The difficulty with this site on the Gloeobacter protein Gsr4240 is its mixed chemistry. A strand offers backbone hydrogen bonds, the neighbouring helices present hydrophobic side chains, and both positive and negative charges sit among them. A binder has to cover the greasy surface without leaving polar groups buried and unpaired.

Target sequence: MAGVAIFWAPTALEDLAALRANYPASYPEVKSKALSRLEAVLGNLAVFPDMGRPGSIEGTREFAISGTPFVLVYRREPQRLVVLAVRDGRMDPQAQ

The starting design is an 88-residue minibinder: DITLYFVFPARSRREYREIRRRFSKLVRLLARRFGVKAYEEYLPDDPDDDDDFDGELPLIIEGLTPEEFDEAIDILAPFVRLVRRIRQ

In silico complex, binder last:
């Protein structure tokens, strides 16, 4: 389904890289499930860009991805969304 | 599938010049690995030649499975870390 483009800023990409490195290599299906949930959320955000909660940083929104440690912090821009950070949901009081 | 849109904001015209060639090598590596177009139609060689220069270096990788998205992150993250070290 078509929707707005979701861009990844460098800090968000590093955050995601660090968070997914915590998945054990001996259980690749756990990471694969988390990535599939991320895929589904990105598809939904592209269509419904305001579905996240107002973020702690002014002008941002946040969406916690259930069943994963990923909390997307993003900003809506006129022609795109930009994911600015990925926070660890185990440390986020708003998670779940 | 996942479309990865990545954007790197250069801090200055000088930084853009420093990383432009390396960014192009990154785009070529990603295109070779994933067989997808990740290059925008135009990135100036000299940012002083573009009155509309916004400082961004974008790339796009279309049609990634979750596993391929994970691989792309493994390729992109070192570039981000390298530029951050240069900025120090």
């Amino acid at each position: 389904m078509a929707g707005v483009a979701i861009f990844w800023a460098p800090t968000a990409l590093e955050d995601l890289a660090a968070l997914r490195a915590n998945y054990p290599a001996s259980y690749p299906e756990v990471k694969s499930k988390a990535l599939s949930r991320l895929e589904a959320v990105l598809g939904n955000l592209a269509v419904f860009p305001d579905m996240g909660r107002p973020g702690s940083i002014e002008g941002t929104r946040e969406f916690a991805i259930s069943g994963t440690p990923f909390v997307l912090v993003y900003r809506r821009e006129p022609q795109r969304l930009v994911v600015l950070a990925v926070r660890d949901g185990r440390m986020d009081p708003q998670a779940q | 599938d996942i479309t990865l849109y990545f954007v790197f904001p250069a801090r200055s015209r000088r930084e853009y010049r420093e990383i432009r060639r390396r960014f192009s090598k990154l785009v070529r590596l990603l295109a070779r690995r994933f067989g997808v177009k990740a290059y925008e139609e135009y990135l100036p060689d000299d940012p002083d030649d573009d009155d509309d220069f916004d400082g961004e270096l974008p790339l796009i990788i279309e049609g990634l499975t979750p596993e391929e998205f994970d691989e792309a992150i493994d390729i992109l993250a070192p570039f981000v870390r390298l530029v951050r070290r240069i900025r120090q």

None of these binders has been made or assayed, so all structures and binding effects are predictions. Each mutant is built on, and compared with, the best design so far, which I call the parent.

## Mutant 1: I2R+F69L

Binder Ile2, in strand 1, rests against target Glu39, while Phe69 in helix 2 sits among target Trp8, Leu16 and Leu38. Think of I2R+F69L as a large downgrade to predicted binding. No reliable bound pose emerges. Shrinking the aromatic side chain may underfill that hydrophobic patch, but the new arginine could also be responsible.

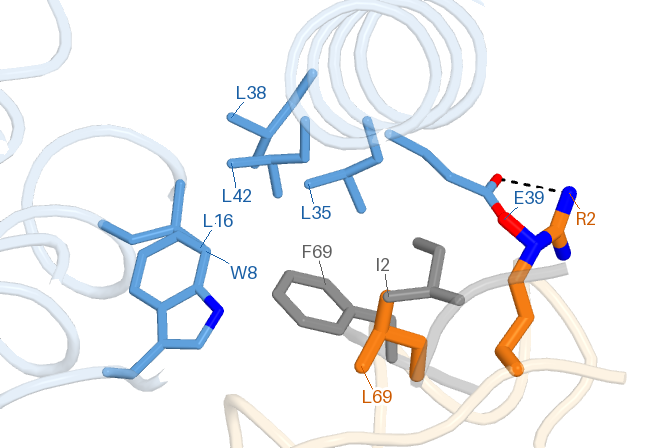
I2R+F69L with target Trp8, Leu16, Leu38 and Glu39, showing old side chains in gray, new ones in orange and target residues in blue. Here and below, any dashes link polar atoms that lie close in one sampled model; the text goes by what most predictions agree on, which may be fewer bonds.

## Mutant 2: I2A+D70N

Binder Ile2 touches target Glu39, and Asp70 in helix 2 forms salt bridges with target Arg20 and Lys31 while leaning on Leu35. I2A+D70N is a heavy loss for modelled binding. The complex can no longer be placed with confidence. Asparagine keeps roughly the shape of aspartate without its charge, so lost salt bridges are a plausible cause, though I2A may contribute.

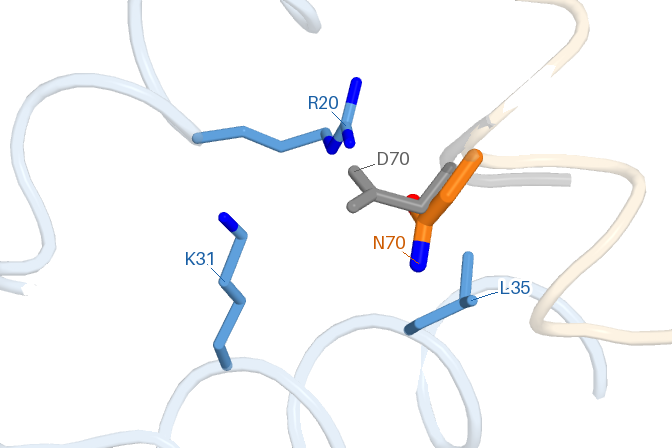
D70N beside target Arg20, Lys31 and Leu35.

## Mutant 3: I2L+F6R

Both positions are in binder strand 1, where Ile2 meets target Glu39 and Phe6 covers target Pro10 and Leu13. Against the target, I2L+F6R is predicted to perform far worse than the parent. There is no trustworthy pose to inspect. I suspect the charge introduced against a nonpolar surface, but the two mutations cannot be separated here.

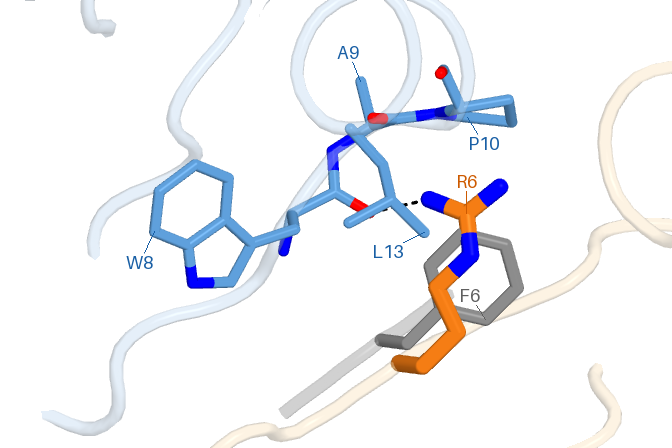
F6R with target Trp8, Ala9, Pro10 and Leu13.

## Mutant 4: D70P+R84Y

Along binder helix 2, Asp70 pairs with target Arg20 and Lys31, and Arg84 with target Glu14. If D70P+R84Y goes ahead, the parent is expected to remain by far the better binder. The mutant's binding mode is uncertain. Both mutations remove a complementary charge, and proline can also distort a helix, so several causes are possible.

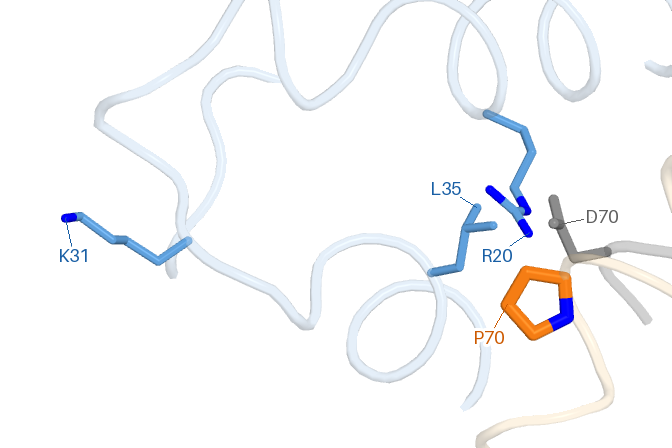
D70P near target Arg20, Lys31 and Leu35.

## Mutant 5: Y5L

Binder Tyr5, in strand 1, lies along target Ala5, Ile6 and Phe7 and hydrogen-bonds backbone to backbone with target Trp8. Think of Y5L as a major downgrade to computed binding. Leucine keeps these interactions except the one with Ala5. Farther along, binder Val7 loses its backbone bond to target Trp8, and binder Pro9 leaves target Pro10. The tyrosine ring may therefore help seat the whole strand.

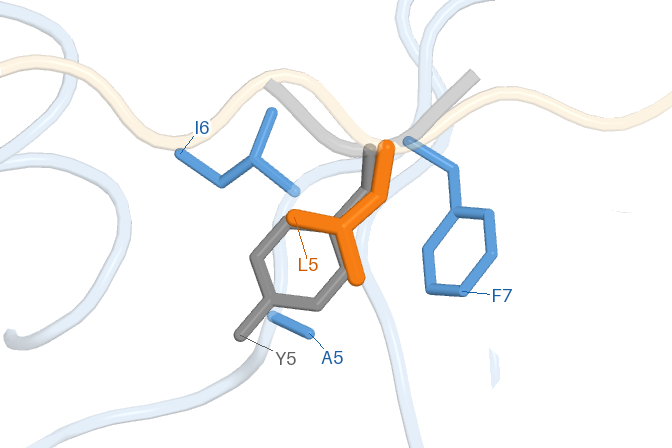
Y5L alongside target Ala5, Ile6 and Phe7.

## Mutant 6: P9A

Binder Pro9, also in strand 1, touches target Pro10. P9A is roughly binding-neutral in the prediction, so the parent stays. Alanine makes no lasting contact, and binder Phe8 also comes off target Pro10. Those contacts apparently contribute little in this parent.

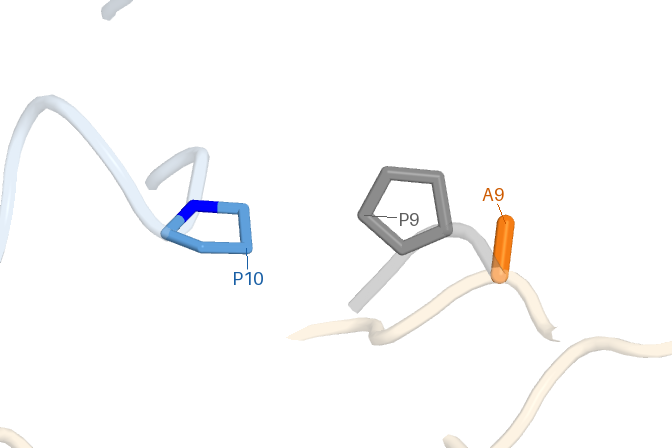
P9A next to target Pro10.

## Mutant 7: R81V

Binder Arg81, in helix 2, only grazes target Glu14. Against the target, R81V is predicted to do worse than the parent. Valine finds no steady partner, and binder Asp70 stops packing against target Lys31. The local contacts hardly explain the result; weaker long-range attraction or valine's poor helix propensity might be involved.

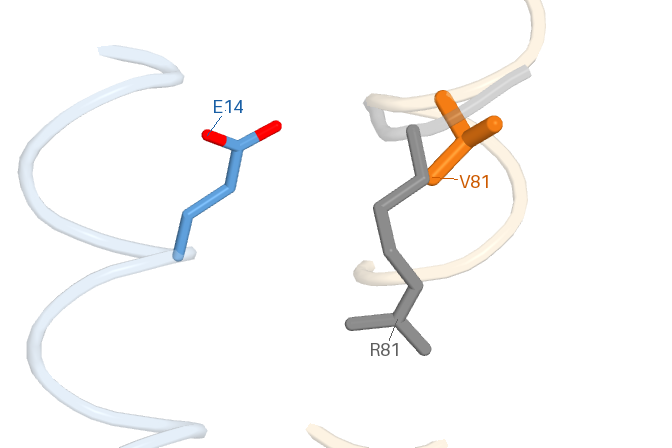
R81V with target Glu14.

## Mutant 8: V7M+P58N

Binder Val7, in strand 1, contacts target Phe7 and pairs with the backbone of target Trp8. Binder Pro58, in strand 3, just brushes that same Phe7. If V7M+P58N goes ahead, the parent is expected to be outperformed as a binder.

Met7 keeps valine's interactions and also reaches target Ala9, while Asn58 settles against target Phe7. Fuller coverage of the target strand probably outweighs the packing lost between binder Asp70 and target Lys31. Neither mutation can take the credit alone, and both are carried into the new parent.

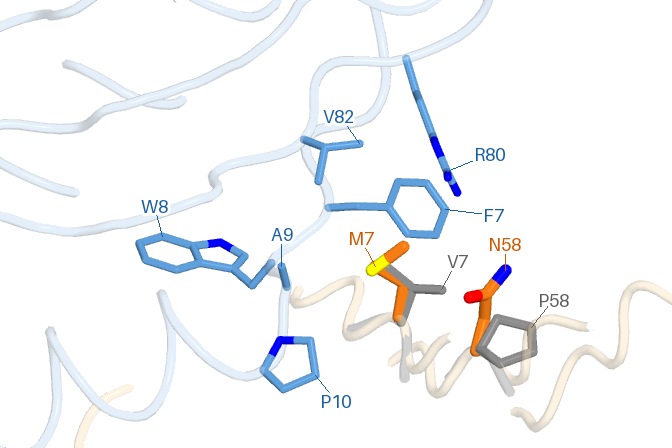
V7M+P58N with target Phe7, Trp8, Ala9 and nearby residues.

## Mutant 9: F69Y+I73V

In binder helix 2, Phe69 contacts target Trp8, Leu16 and Leu38, and Ile73 contacts target Leu13, Leu16, Ala17 and Arg20. F69Y+I73V is a severe loss for predicted binding.

Val73 keeps isoleucine's partners, but Tyr69 trades its hydrophobic cluster for target Leu35. Contacts shift along strand 1 too, with binder Phe6 moving from target Pro10 to Trp8. A reasonable inference is that the cluster cannot accommodate a hydroxyl, although this pair alone does not establish it.

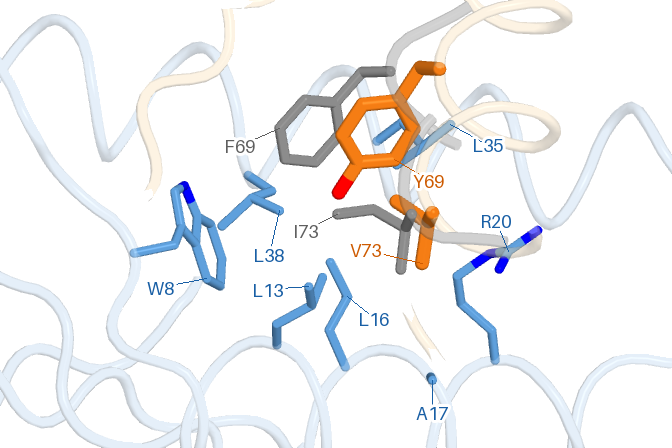
F69Y+I73V among target Trp8, Leu13, Leu16, Leu35 and Leu38.

## Mutant 10: I73V

Here binder Ile73, which spans target Leu13, Leu16, Ala17 and Arg20, changes by itself. Against the target, I73V is modelled as about on par with the parent, and it is not kept. Valine holds on to Leu13 and Ala17 only, and binder Asp70 loses its backbone hydrogen bond to target Arg20. This tolerance points to F69Y, alone or in combination, as the trouble in the previous mutant.

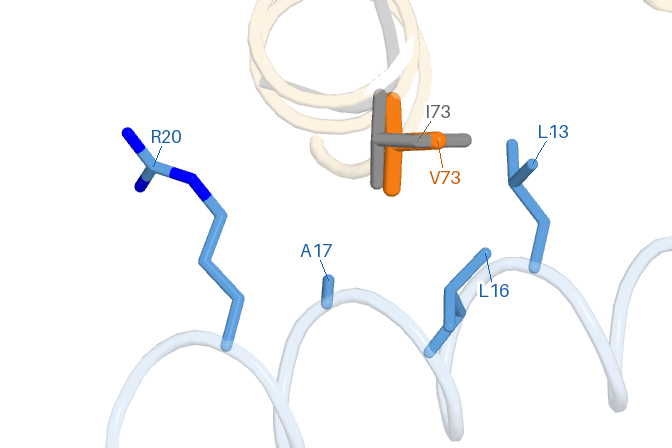
I73V facing target Leu13, Leu16, Ala17 and Arg20.

## Mutant 11: F8V

Binder Phe8, in strand 1, leans on target Pro10. Think of F8V as an upgrade to predicted binding. Valine still touches Pro10, and binder Met7 gains target Val82, while binder Pro9 lets go of target Pro10. Beta-branched residues suit strands, so valine may help this segment sit better. F8V joins V7M and P58N in the parent.

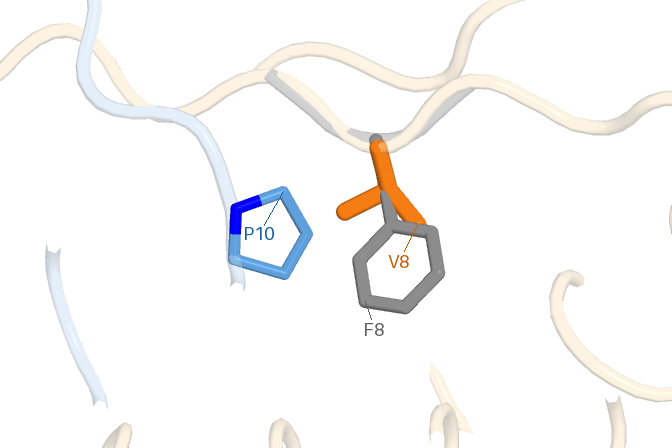
F8V beside target Pro10.

## Mutant 12: E56Y+E67Q

Binder Glu56, in strand 3, forms a salt bridge with target Arg80, and Glu67 in helix 2 hydrogen-bonds to target Ser32. If E56Y+E67Q goes ahead, the parent is predicted to stay the better binder. Gln67 preserves its hydrogen bond, but Tyr56 scarcely reaches Arg80, and binder Met7 loses target Ala9. The missing salt bridge is the likelier cause, though both mutations remove a negative charge.

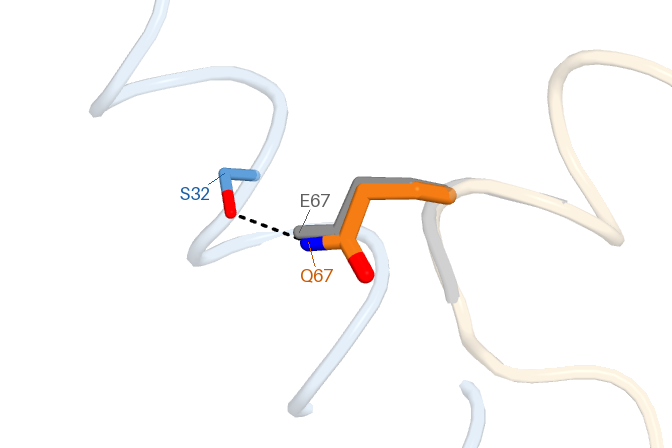
E67Q with target Ser32.

## Mutant 13: V80W

Binder Val80, in helix 2, nestles against target Pro10, Leu13 and Glu14. Think of V80W as a downgrade to modelled binding. Tryptophan adds target Thr11 and a hydrogen bond to Glu14 but gives up Leu13. Binder Ile73 also loses target Leu13, and binder Phe69 loses target Leu38. The bulky ring may prop the helix away from its hydrophobic partners.

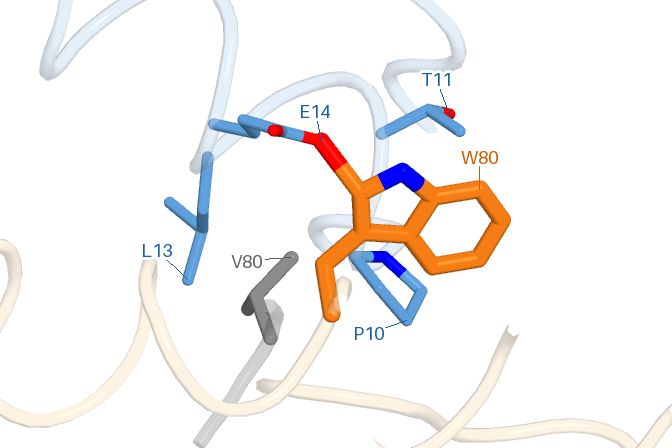
V80W among target Pro10, Thr11, Leu13 and Glu14.

## Mutant 14: F6V

Binder Phe6 extends from strand 1 over target Pro10 and Leu13. F6V is a loss for computed binding. Valine reaches only Leu13, and binder Ile73 and Leu76 both lose contact with that leucine. The ring seems to organize packing between the binder's strand and helix, which would explain why a swap that helps at position 8 hurts here.

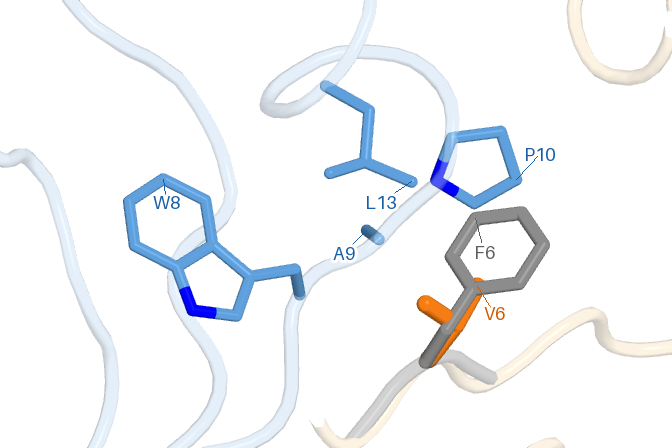
F6V with target Trp8, Ala9, Pro10 and Leu13.

## Mutant 15: P66D+I73V

In binder helix 2, Pro66 sits against target Leu35, Ser36 and Glu39, and Ile73 against target Leu13, Leu16, Ala17 and Arg20. As a binder of this target, P66D+I73V is predicted to perform worse than the parent.

Val73 drops only Arg20, but Asp66 has no stable contact. Binder Asp1 and Ile2 leave target Glu39 and binder Glu67 leaves target Ser32, although binder Pro9 regains target Pro10. Since I73V was about neutral in an earlier parent, I suspect the aspartate, which replaces nonpolar packing with an acid near Glu39.

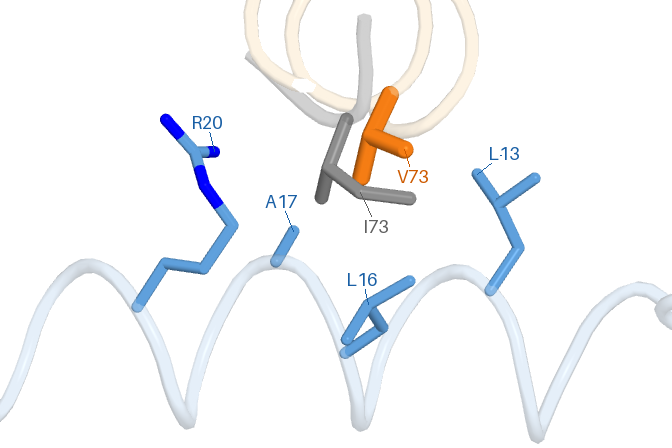
I73V with target Leu13, Leu16, Ala17 and Arg20.

## Mutant 16: E56Y+D70Y

Binder Glu56 in strand 3 pairs with target Arg80, and Asp70 in helix 2 with target Arg20 and Lys31. If E56Y+D70Y goes ahead, the parent is expected to be much the better binder. Tyr70 lies against target Arg20, Lys31 and Leu35 and hydrogen-bonds to the Lys31 backbone, while Tyr56 only skims Arg80. Binder Asp1 and Pro66 lose target Glu39, and binder Met7 loses target Ala9. Aromatic packing apparently cannot replace the charge pairs, though each mutation's share is unknown.

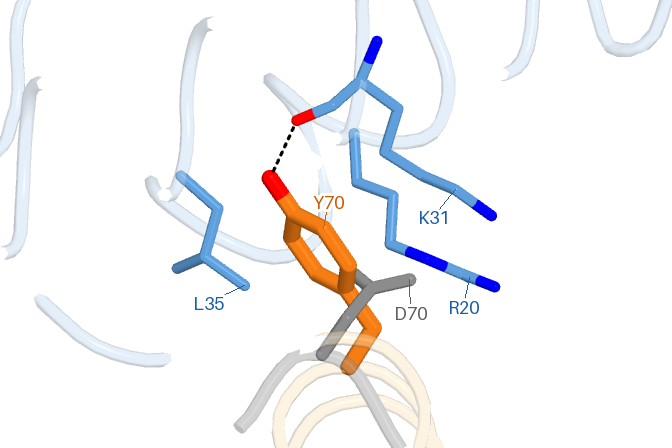
D70Y beside target Arg20, Lys31 and Leu35.

## The resulting design

The best design is V7M+F8V+P58N. It has a confidently modelled interface and is predicted to bind far better than the start.

Its sequence: DITLYFMVPARSRREYREIRRRFSKLVRLLARRFGVKAYEEYLPDDPDDDDDFDGELNLIIEGLTPEEFDEAIDILAPFVRLVRRIRQ

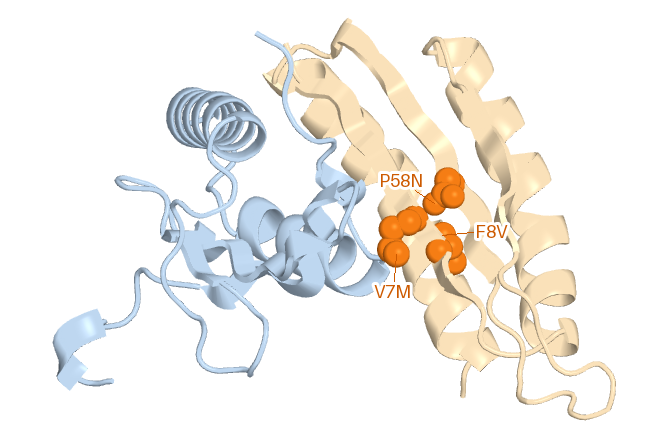
The whole final complex, with the target in pale blue, the binder in pale orange and the V7M+F8V+P58N side chains as orange spheres.

## What this target wants

The predictions favor a binder strand that pairs with the backbone of target Trp8 through positions 5 and 7, with aromatic side chains at 5 and 6. Binder Met7 and Asn58, seen only together, suit the surface around target Phe7. Valine is preferred to phenylalanine at position 8, and position 9 tolerates alanine.

On binder helix 2, they favor Phe69 in the cluster of target Trp8, Leu16 and Leu38, with proline at 66, isoleucine or valine at 73 and a compact hydrophobe at 80. Around that core, the favored design matches charges: binder Asp70 with target Arg20 and Lys31, binder Glu56 with target Arg80, and binder Arg84 with target Glu14. Binder Asp74 also pairs with target Arg20 but is never varied, and the evidence for positions 56, 66, 69, 70 and 84 comes only from double mutants.

The predictions argue against polar groups at the hydrophobic contacts, smaller side chains in place of the aromatics at 5, 6 and 69, tryptophan at 80 and neutralized salt bridges. They also favor keeping binder Arg81 over valine, even though it hardly touches the target.